Editing a nanobody against a halobacterial DUF2795 protein

Target, a DUF2795 domain-containing protein from Halobacteria: MVSTLKLNEIDAAFETLTYPVTSDDAADEFSDTTLVLADGERNLGSLLRQLQADHFETADELETELHNVLPREAVGEPFQSEGEG

Starting nanobody (VHH): EVQLVESGGGLVQPGGSLRLSCAASGRTLRNYVVGWFRQAPGQEREFVALIYMNTGDTDYSDSAKGRFTISRDNAKNTVYLQMNSLKPEDTGVYFCAAQSVFDPSKTYWGQGTQVTVSS

The predicted pose of the binder on its target:
């Protein structure tokens, strides 16, 4: 069964892990998870295997490292509802 | 939650320069996009510049390109706007805004700093 996550659901998903967690263990937990991004879909497990660090002490650390491997177009256009369009 | 405090505004002559600062507290801005917006009286708030805090990637409005530079210092949790070659039309209240890339439904705003360009 393939689960699907939006980028704004990552915080809750990463909070379900037991910390500290390795990049490999996190990747295994999400090996069947599709992450829906602004520019398409990616396998979350595959993204998590690309991370630089070996261990993560918190969900915030893991989120930060995930962000570092995503290209700008994947996270979408910021401030779309603010100021002039 | 993120709190933003702008500073560095003031009165300056045309052609002059100012450097605005936006200091953040509550959370580190590493996963945020931070922007500067400005608003003149009776006008809608308009985009000036933004920076992705993780990569340093930037975007500028047409009016800011070539004159303004946005930068960041992650260690100080602070974003700067260097404004050069200022013109009277740059007058307004400048606001700092932050939006998490993981939760773009929430934008945090500072209270603004006044910039006045007048001879």
């Amino acid at each position: 069964m393939v689960s699907t996550l939006k980028l704004n659901e990552i915080d809750a998903a990463f909070e379900t892990l037991t910390y500290p967690v390795t990049s490999d263990d996190a990747a295994d937990e999400f090996s069947d998870t599709t992450l829906v991004l602004a520019d398409g879909e990616r396998n979350l497990g595959s993204l998590l295997r690309q991370l630089q660090a070996d261990h993560f002490e918190t969900a915030d650390e893991l989120e930060t490292e995930l962000h570092n491997v995503l290209p700008r177009e994947a996270v979408g256009e910021p401030f779309q509802s603010e100021g002039e369009g | 939650e993120v709190q933003l405090v702008e500073s560095g505004g003031g009165l300056v002559q045309p052609g002059g320069s100012l450097r605005l600062s936006c200091a953040a507290s509550g959370r580190t801005l590493r996963n945020y996009v931070v922007g500067w917006f400005r608003q003149a009286p009776g006008q809608e708030r308009e985009f000036v510049a933004l920076i992705y805090m993780n990569t340093g990637d930037t975007d500028y409005s047409d009016s800011a390109k070539g004159r303004f530079t946005i930068s960041r210092d992650n260690a100080k949790n602070t974003v700067y706007l260097q404004m050069n070659s200022l013109k009277p039309e740059d007058t307004g209240v400048y606001f700092c805004a932050a939006q998490s890339v993981f939760d773009p439904s929430k934008t945090y705003w500072g209270q603004g700093t006044q910039v006045t360009v007048s001879s």

The site combines a helical face, including the target's Leu7, Ile10, Glu63, Thr64 and His67, with Arg72, a loop bearing Pro78 and Phe79, and Glu82. The binder's CDR loops reach across it, assisted by framework residues. Numbering is sequential along each chain rather than by an antibody scheme.

The binding calls rest on predicted structures, so both are computed, not measured. Each candidate is built from the incumbent, the best design so far. Edited residues belong to the binder, and the residues they touch belong to the target.

1. T58L, D59I and A98G alter an Asp59 that forms a salt bridge with Arg72 but lies near Glu77, plus residues grazing Arg72 and Phe79. The substitutions are predicted to be neutral for affinity, so the incumbent stays. Ile59 loses the bridge, perhaps offset by relief from Glu77's like charge.

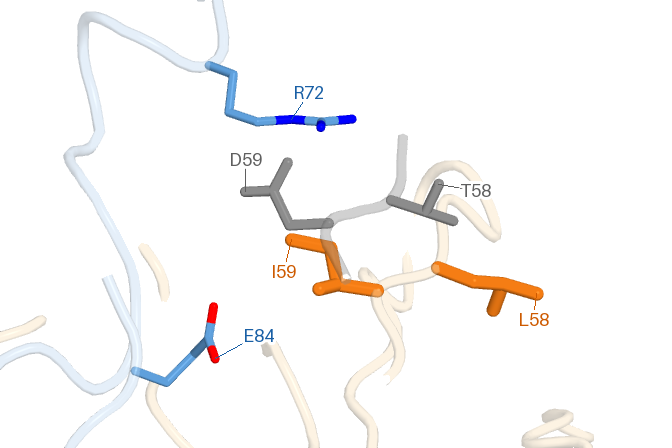
D59I and T58L near Arg72 and Glu84, with old side chains gray, new ones orange and target residues blue. Only one of the repeated predictions is pictured each time, with dashes for its possible hydrogen bonds; the discussion ignores those that don't recur across predictions.

2. R30P, V101I and F102L replace residues that all touch His67, with Phe102 also packing against Leu7, Ile10 and Glu63. Carrying them, the binder is predicted to bind worse than the incumbent. No reliable pose emerges; leucine may fill the aromatic ring's space poorly.

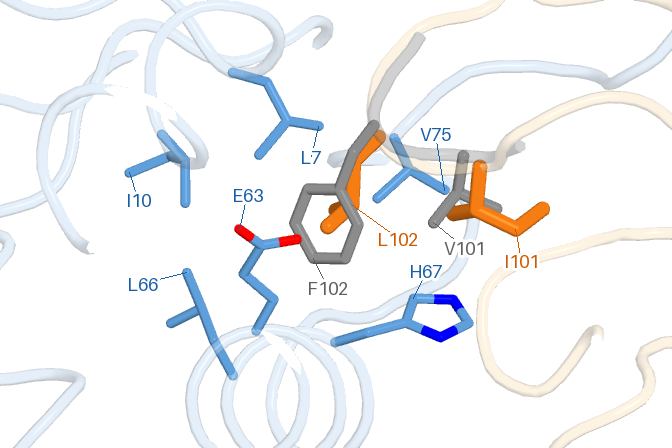
F102L and V101I near Leu7, Ile10, Glu63 and His67.

3. N54Y and Q99Y replace amides that hydrogen-bond to His67 and the Phe79 backbone, respectively. The flag is a predicted affinity loss. The placement is uncertain, but tyrosine probably cannot reproduce either amide's bonding geometry.

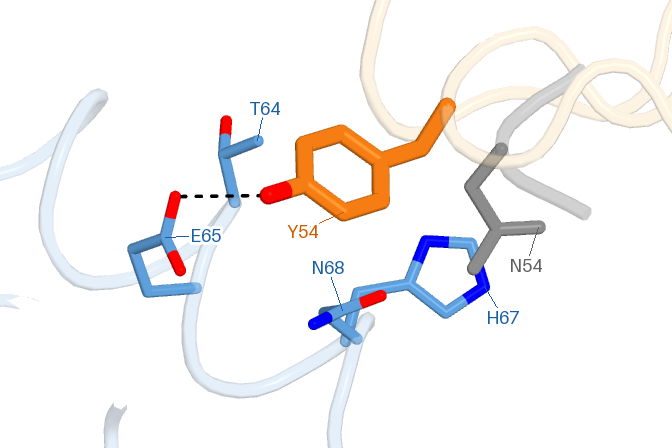
N54Y near Thr64, His67 and Asn68.

4. Y52D removes a ring that lies against Arg72 and Pro78 and hydrogen-bonds to Arg72, while V101Y enlarges a His67 contact. Predicted binding comes out about equal, and the incumbent remains. The pose shifts: Asp52 disengages, while Tyr101 adds Val75, Pro78 and a backbone bond to Gly76. Gains and losses may cancel.

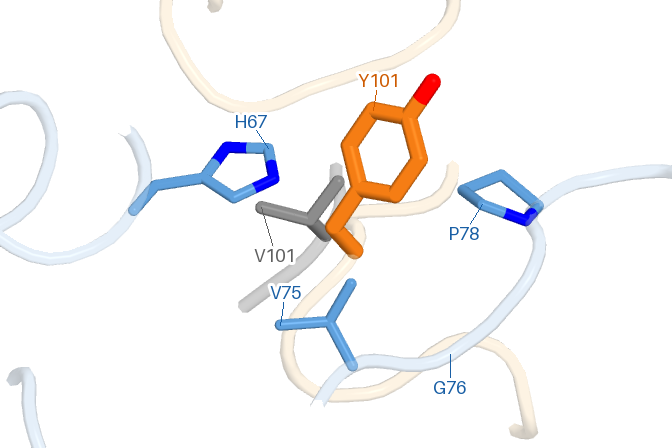
V101Y near His67, Val75, Gly76 and Pro78.

5. Q99I and F102P change the Phe79 backbone partner and the ring on the helical face. The computed call is strongly unfavorable. The complex has no dependable model, plausibly because a hydrogen bond and broad packing go together.

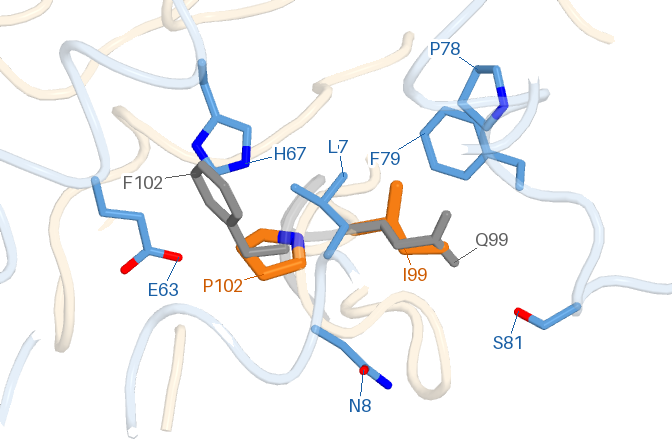
F102P and Q99I near Leu7, His67 and Phe79.

6. N54T, A98H and V101P alter two His67 partners and an alanine brushing Phe79. The substitutions are predicted to reduce affinity. No pose is convincing; threonine may fall short of His67, or proline may distort CDR3.

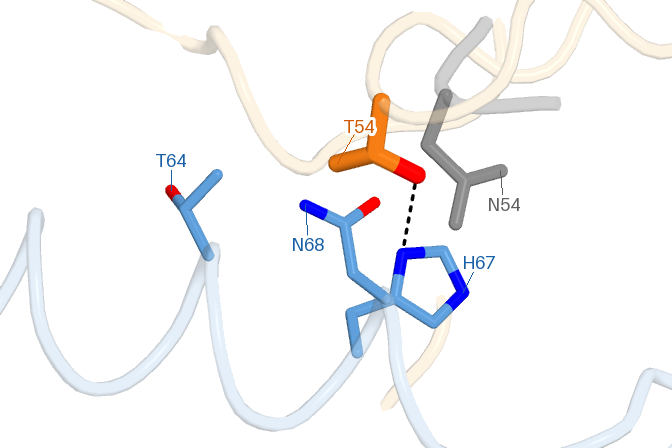
N54T near Thr64, His67 and Asn68.

7. G35V and D57I put branched side chains where the binder only skims Phe79 and Arg72. Carrying them, it is expected to bind worse than the incumbent. The pose is unresolved, though valine may crowd the space that glycine leaves for Phe79.

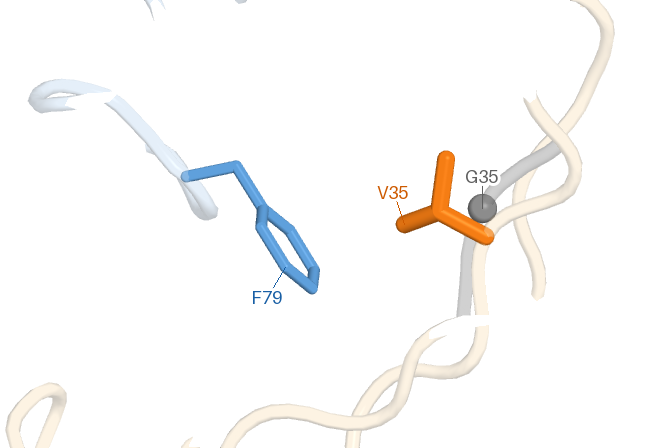
G35V near Phe79.

8. R30S, V101A and P104R change an arginine grazing His67, a valine packed against it and a proline with no lasting contact. The flag is a predicted affinity gain, and this candidate becomes the incumbent. Ser30 hydrogen-bonds to Thr64, Ala101 touches His67 and Val75, and Arg104 bonds to the Gly76 backbone while lying against Pro78. The binder's Arg27 also pairs with Asp11, although its Asp59 releases Arg72. The new polar contacts probably help, but no edit is isolated.

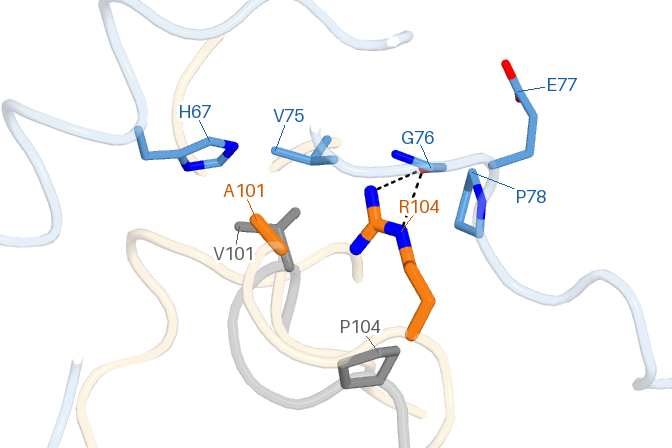
V101A and P104R near His67, Val75, Gly76 and Pro78.

9. N54G, R104P and T107R replace the partners of His67, Gly76 and Phe79, respectively. With them, predicted binding comes out weaker than the incumbent's. Gly54 and Pro104 hold no stable contact, and Arg107 bonds to Ser81 instead. That bond apparently cannot make up for the losses.

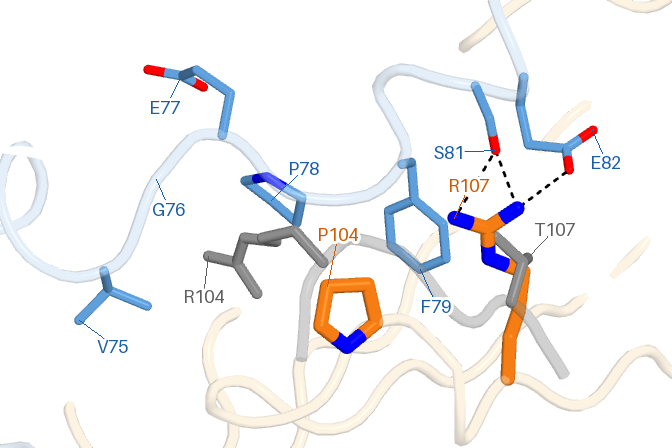
T107R and R104P near Gly76, Pro78, Phe79 and Ser81.

10. Y52W, F102Y and D103Q enlarge residues touching Arg72 and Pro78, the helical face, and Asn8, respectively. The computed call is unfavorable. Trp52 spreads onto His67 and Val75, and Tyr102 and Gln103 bond to target backbone, while the binder's Arg27 leaves Asp11. These contacts do not clearly explain the decline.

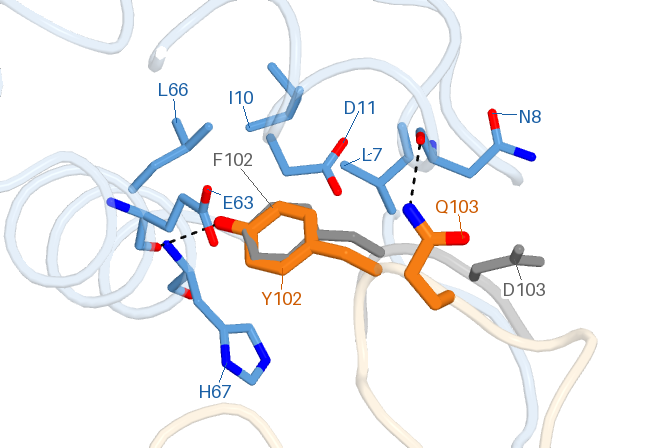
F102Y and D103Q near Leu7, Asn8, Glu63 and His67.

11. G35I, Q99Y and A101F add bulk at two positions beside Phe79 and one against His67 and Val75. The substitutions are predicted to reduce affinity. All three pack against the target's loop, but the pose moves, position 99 loses its backbone bond, and the binder's Asn31 gives up its bonds to Thr64 and His67. Extra packing seems a poor trade for these bonds.

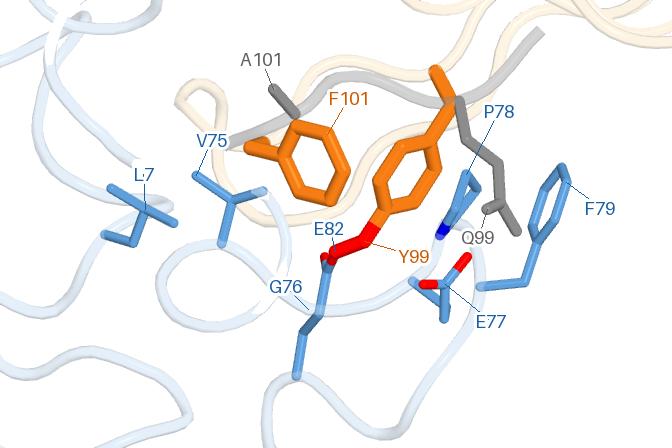
A101F and Q99Y near Leu7, Val75, Pro78 and Phe79.

12. Y52M and Q99I replace the ring against Arg72 and Pro78 and the amide bonded to Phe79. Carrying them, the binder is predicted to bind far worse than the incumbent. No trustworthy pose results. Since candidate 4 tolerates losing Tyr52, suspicion falls more on isoleucine, whose side chain cannot hydrogen-bond.

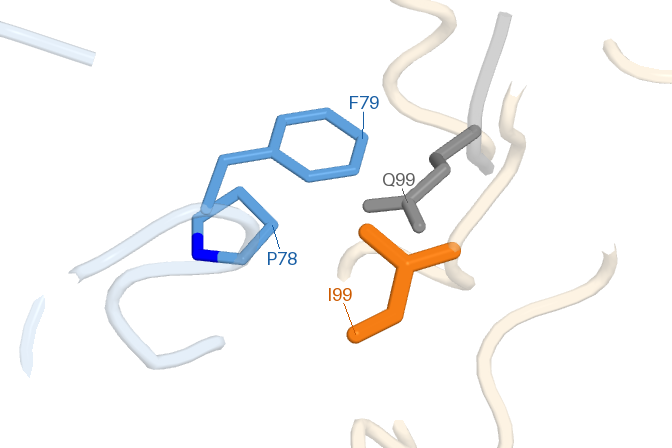
Q99I near Pro78 and Phe79.

13. R27Y, V34L and L50I alter the salt bridge to Asp11, a glancing Phe79 contact and a firmer one. The flag is no predicted change, leaving the incumbent in place. Tyr27 and Leu34 make no persistent contact, while Ile50 still meets Phe79. The bridge appears dispensable, and either aliphatic side chain seems to serve at position 50.

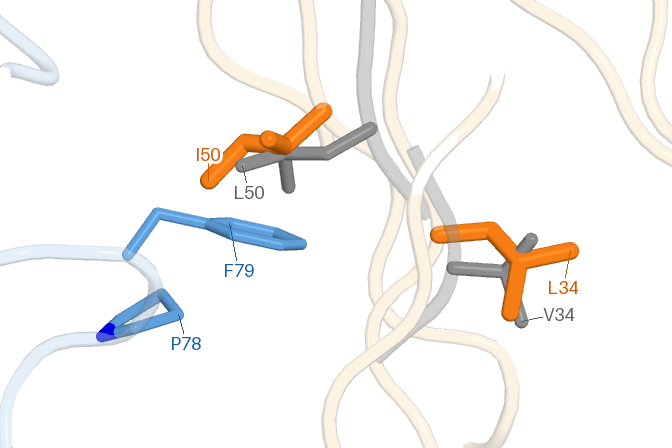
L50I and V34L near Pro78 and Phe79.

14. N31I and S100R replace an asparagine hydrogen-bonded to Thr64 and His67 and a serine with no regular partner. With them, predicted binding comes out stronger, making this the incumbent. Ile31 rests against Asp60 and Glu63, and Arg100 forms salt bridges with Asp11 and Glu63. The binder's Phe102 now also reaches Leu70 and Val75. A positive charge between acidic residues is a likely benefit, though the edits arrive together.

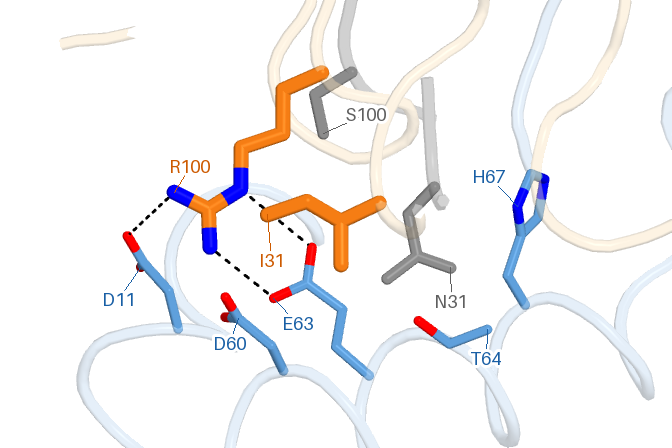
N31I and S100R near Asp11, Asp60, Glu63, Thr64 and His67.

15. I31D and F102W change the residue against Asp60 and Glu63 and the ring among Leu7, Ile10, Leu66, Leu70 and Val75. The computed call is strongly unfavorable. The pose cannot be trusted, but aspartate would face like charges, and tryptophan may overfill the pocket.

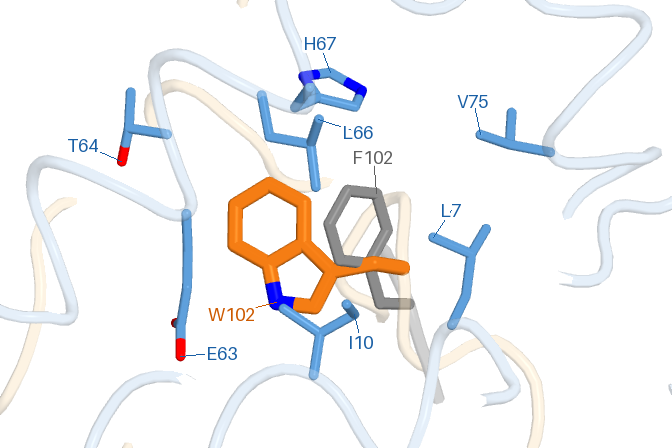
F102W near Leu7, Ile10, Leu66, His67 and Val75.

16. N54Y, Q99R and T107I replace residues hydrogen-bonded to His67 and Asn68, the Phe79 backbone, and Glu82, respectively. The substitutions are predicted to reduce affinity sharply. No clear binding mode appears, perhaps because several polar anchors are disturbed at once.

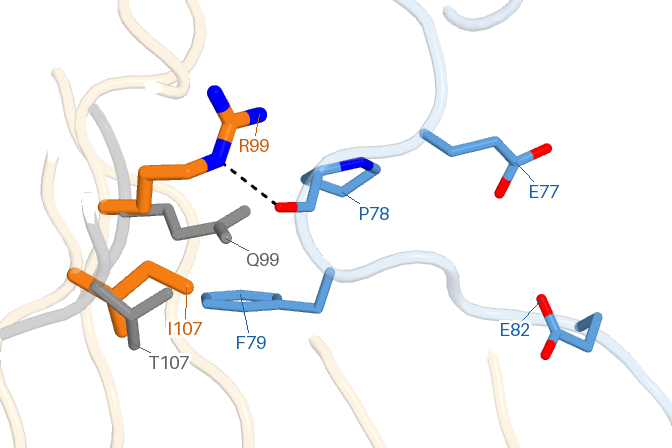
Q99R and T107I near Pro78, Phe79 and Glu82.

17. R100D, A101T and F102Y alter the bridges to Asp11 and Glu63, a His67 contact and the pocket-filling ring. Carrying them, the binder is expected to bind far worse than the incumbent. Its position is undetermined; reversing the charge at 100 probably turns attraction into repulsion.

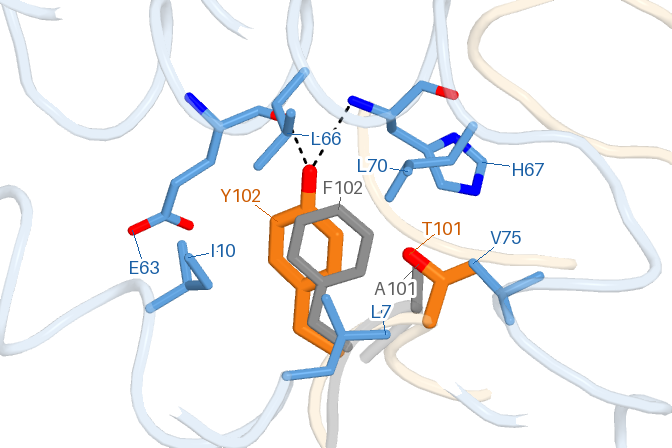
F102Y and A101T near Leu7, Ile10, Leu66 and His67.

18. D103S and T107D replace an aspartate against Asn8 and a threonine that touches Phe79 and hydrogen-bonds to Glu82. The flag is a large predicted affinity loss. Ser103 only brushes Asn8, and Asp107 keeps Phe79 but loses Glu82, which likely repels it. The binder's Leu50 also leaves Phe79.

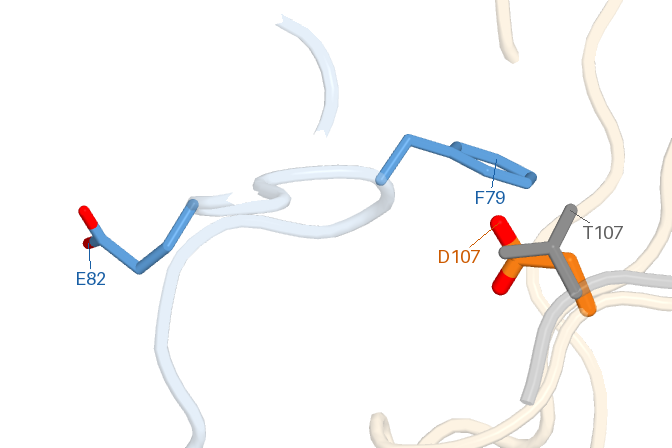
T107D near Phe79 and Glu82.

19. S30A and R104Y replace side chains hydrogen-bonded to Thr64 and to the Gly76 and Glu77 backbone. With them, predicted binding comes out far weaker than the incumbent's. Ala30 hardly reaches Thr64, Tyr104 lies along Val75 through Pro78 without those bonds, and the binder's Phe102 loses its backbone bond to Asn8. Again, packing seems unable to replace hydrogen bonding.

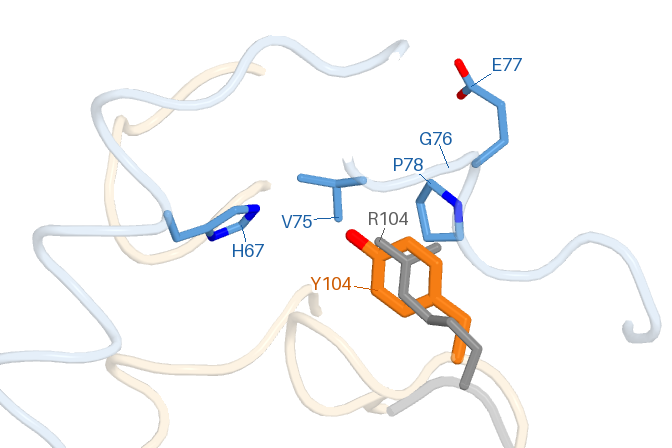
R104Y near Val75, Gly76, Glu77 and Pro78.

The overall best is candidate 14, carrying R30S, N31I, S100R, V101A and P104R. It is predicted to bind far better than the start, with moderate confidence in the modelled interface.

Final nanobody: EVQLVESGGGLVQPGGSLRLSCAASGRTLSIYVVGWFRQAPGQEREFVALIYMNTGDTDYSDSAKGRFTISRDNAKNTVYLQMNSLKPEDTGVYFCAAQRAFDRSKTYWGQGTQVTVSS

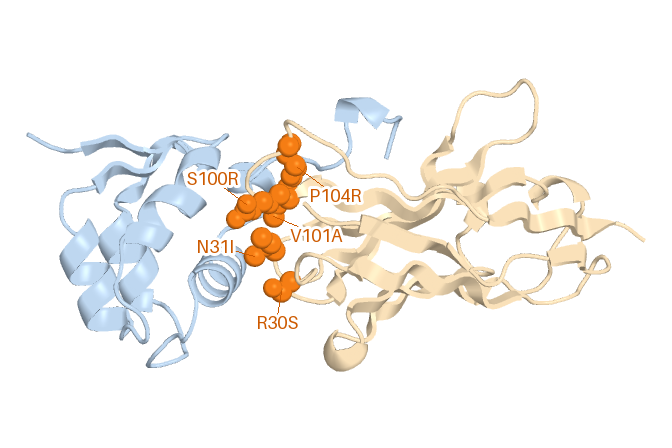
The final complex, with the target pale blue, the binder pale orange and side chains that differ from the start as orange spheres.

What does this target want? Because the edits come in groups, each preference is an inference. The predictions favor phenylalanine at binder position 102, in the hydrophobic pocket beside the target's His67, and glutamine at 99, bonded to the Phe79 backbone; every candidate replacing either fares worse. They favor arginine at 100 for Asp11 and Glu63, arginine at 104 for the loop backbone, and compact hydrogen-bonding side chains at 30, 54 and 107, facing Thr64, His67 and Glu82. The binder's Val33, Phe37, Leu50 and Ala97 supply a nonpolar seat for the target's Phe79, while positions 27, 52 and 59 appear more forgiving.

The predictions argue against acidic side chains at binder positions 31, 100 and 107, bulk at 35, and trading hydrogen bonds for larger hydrophobic contacts.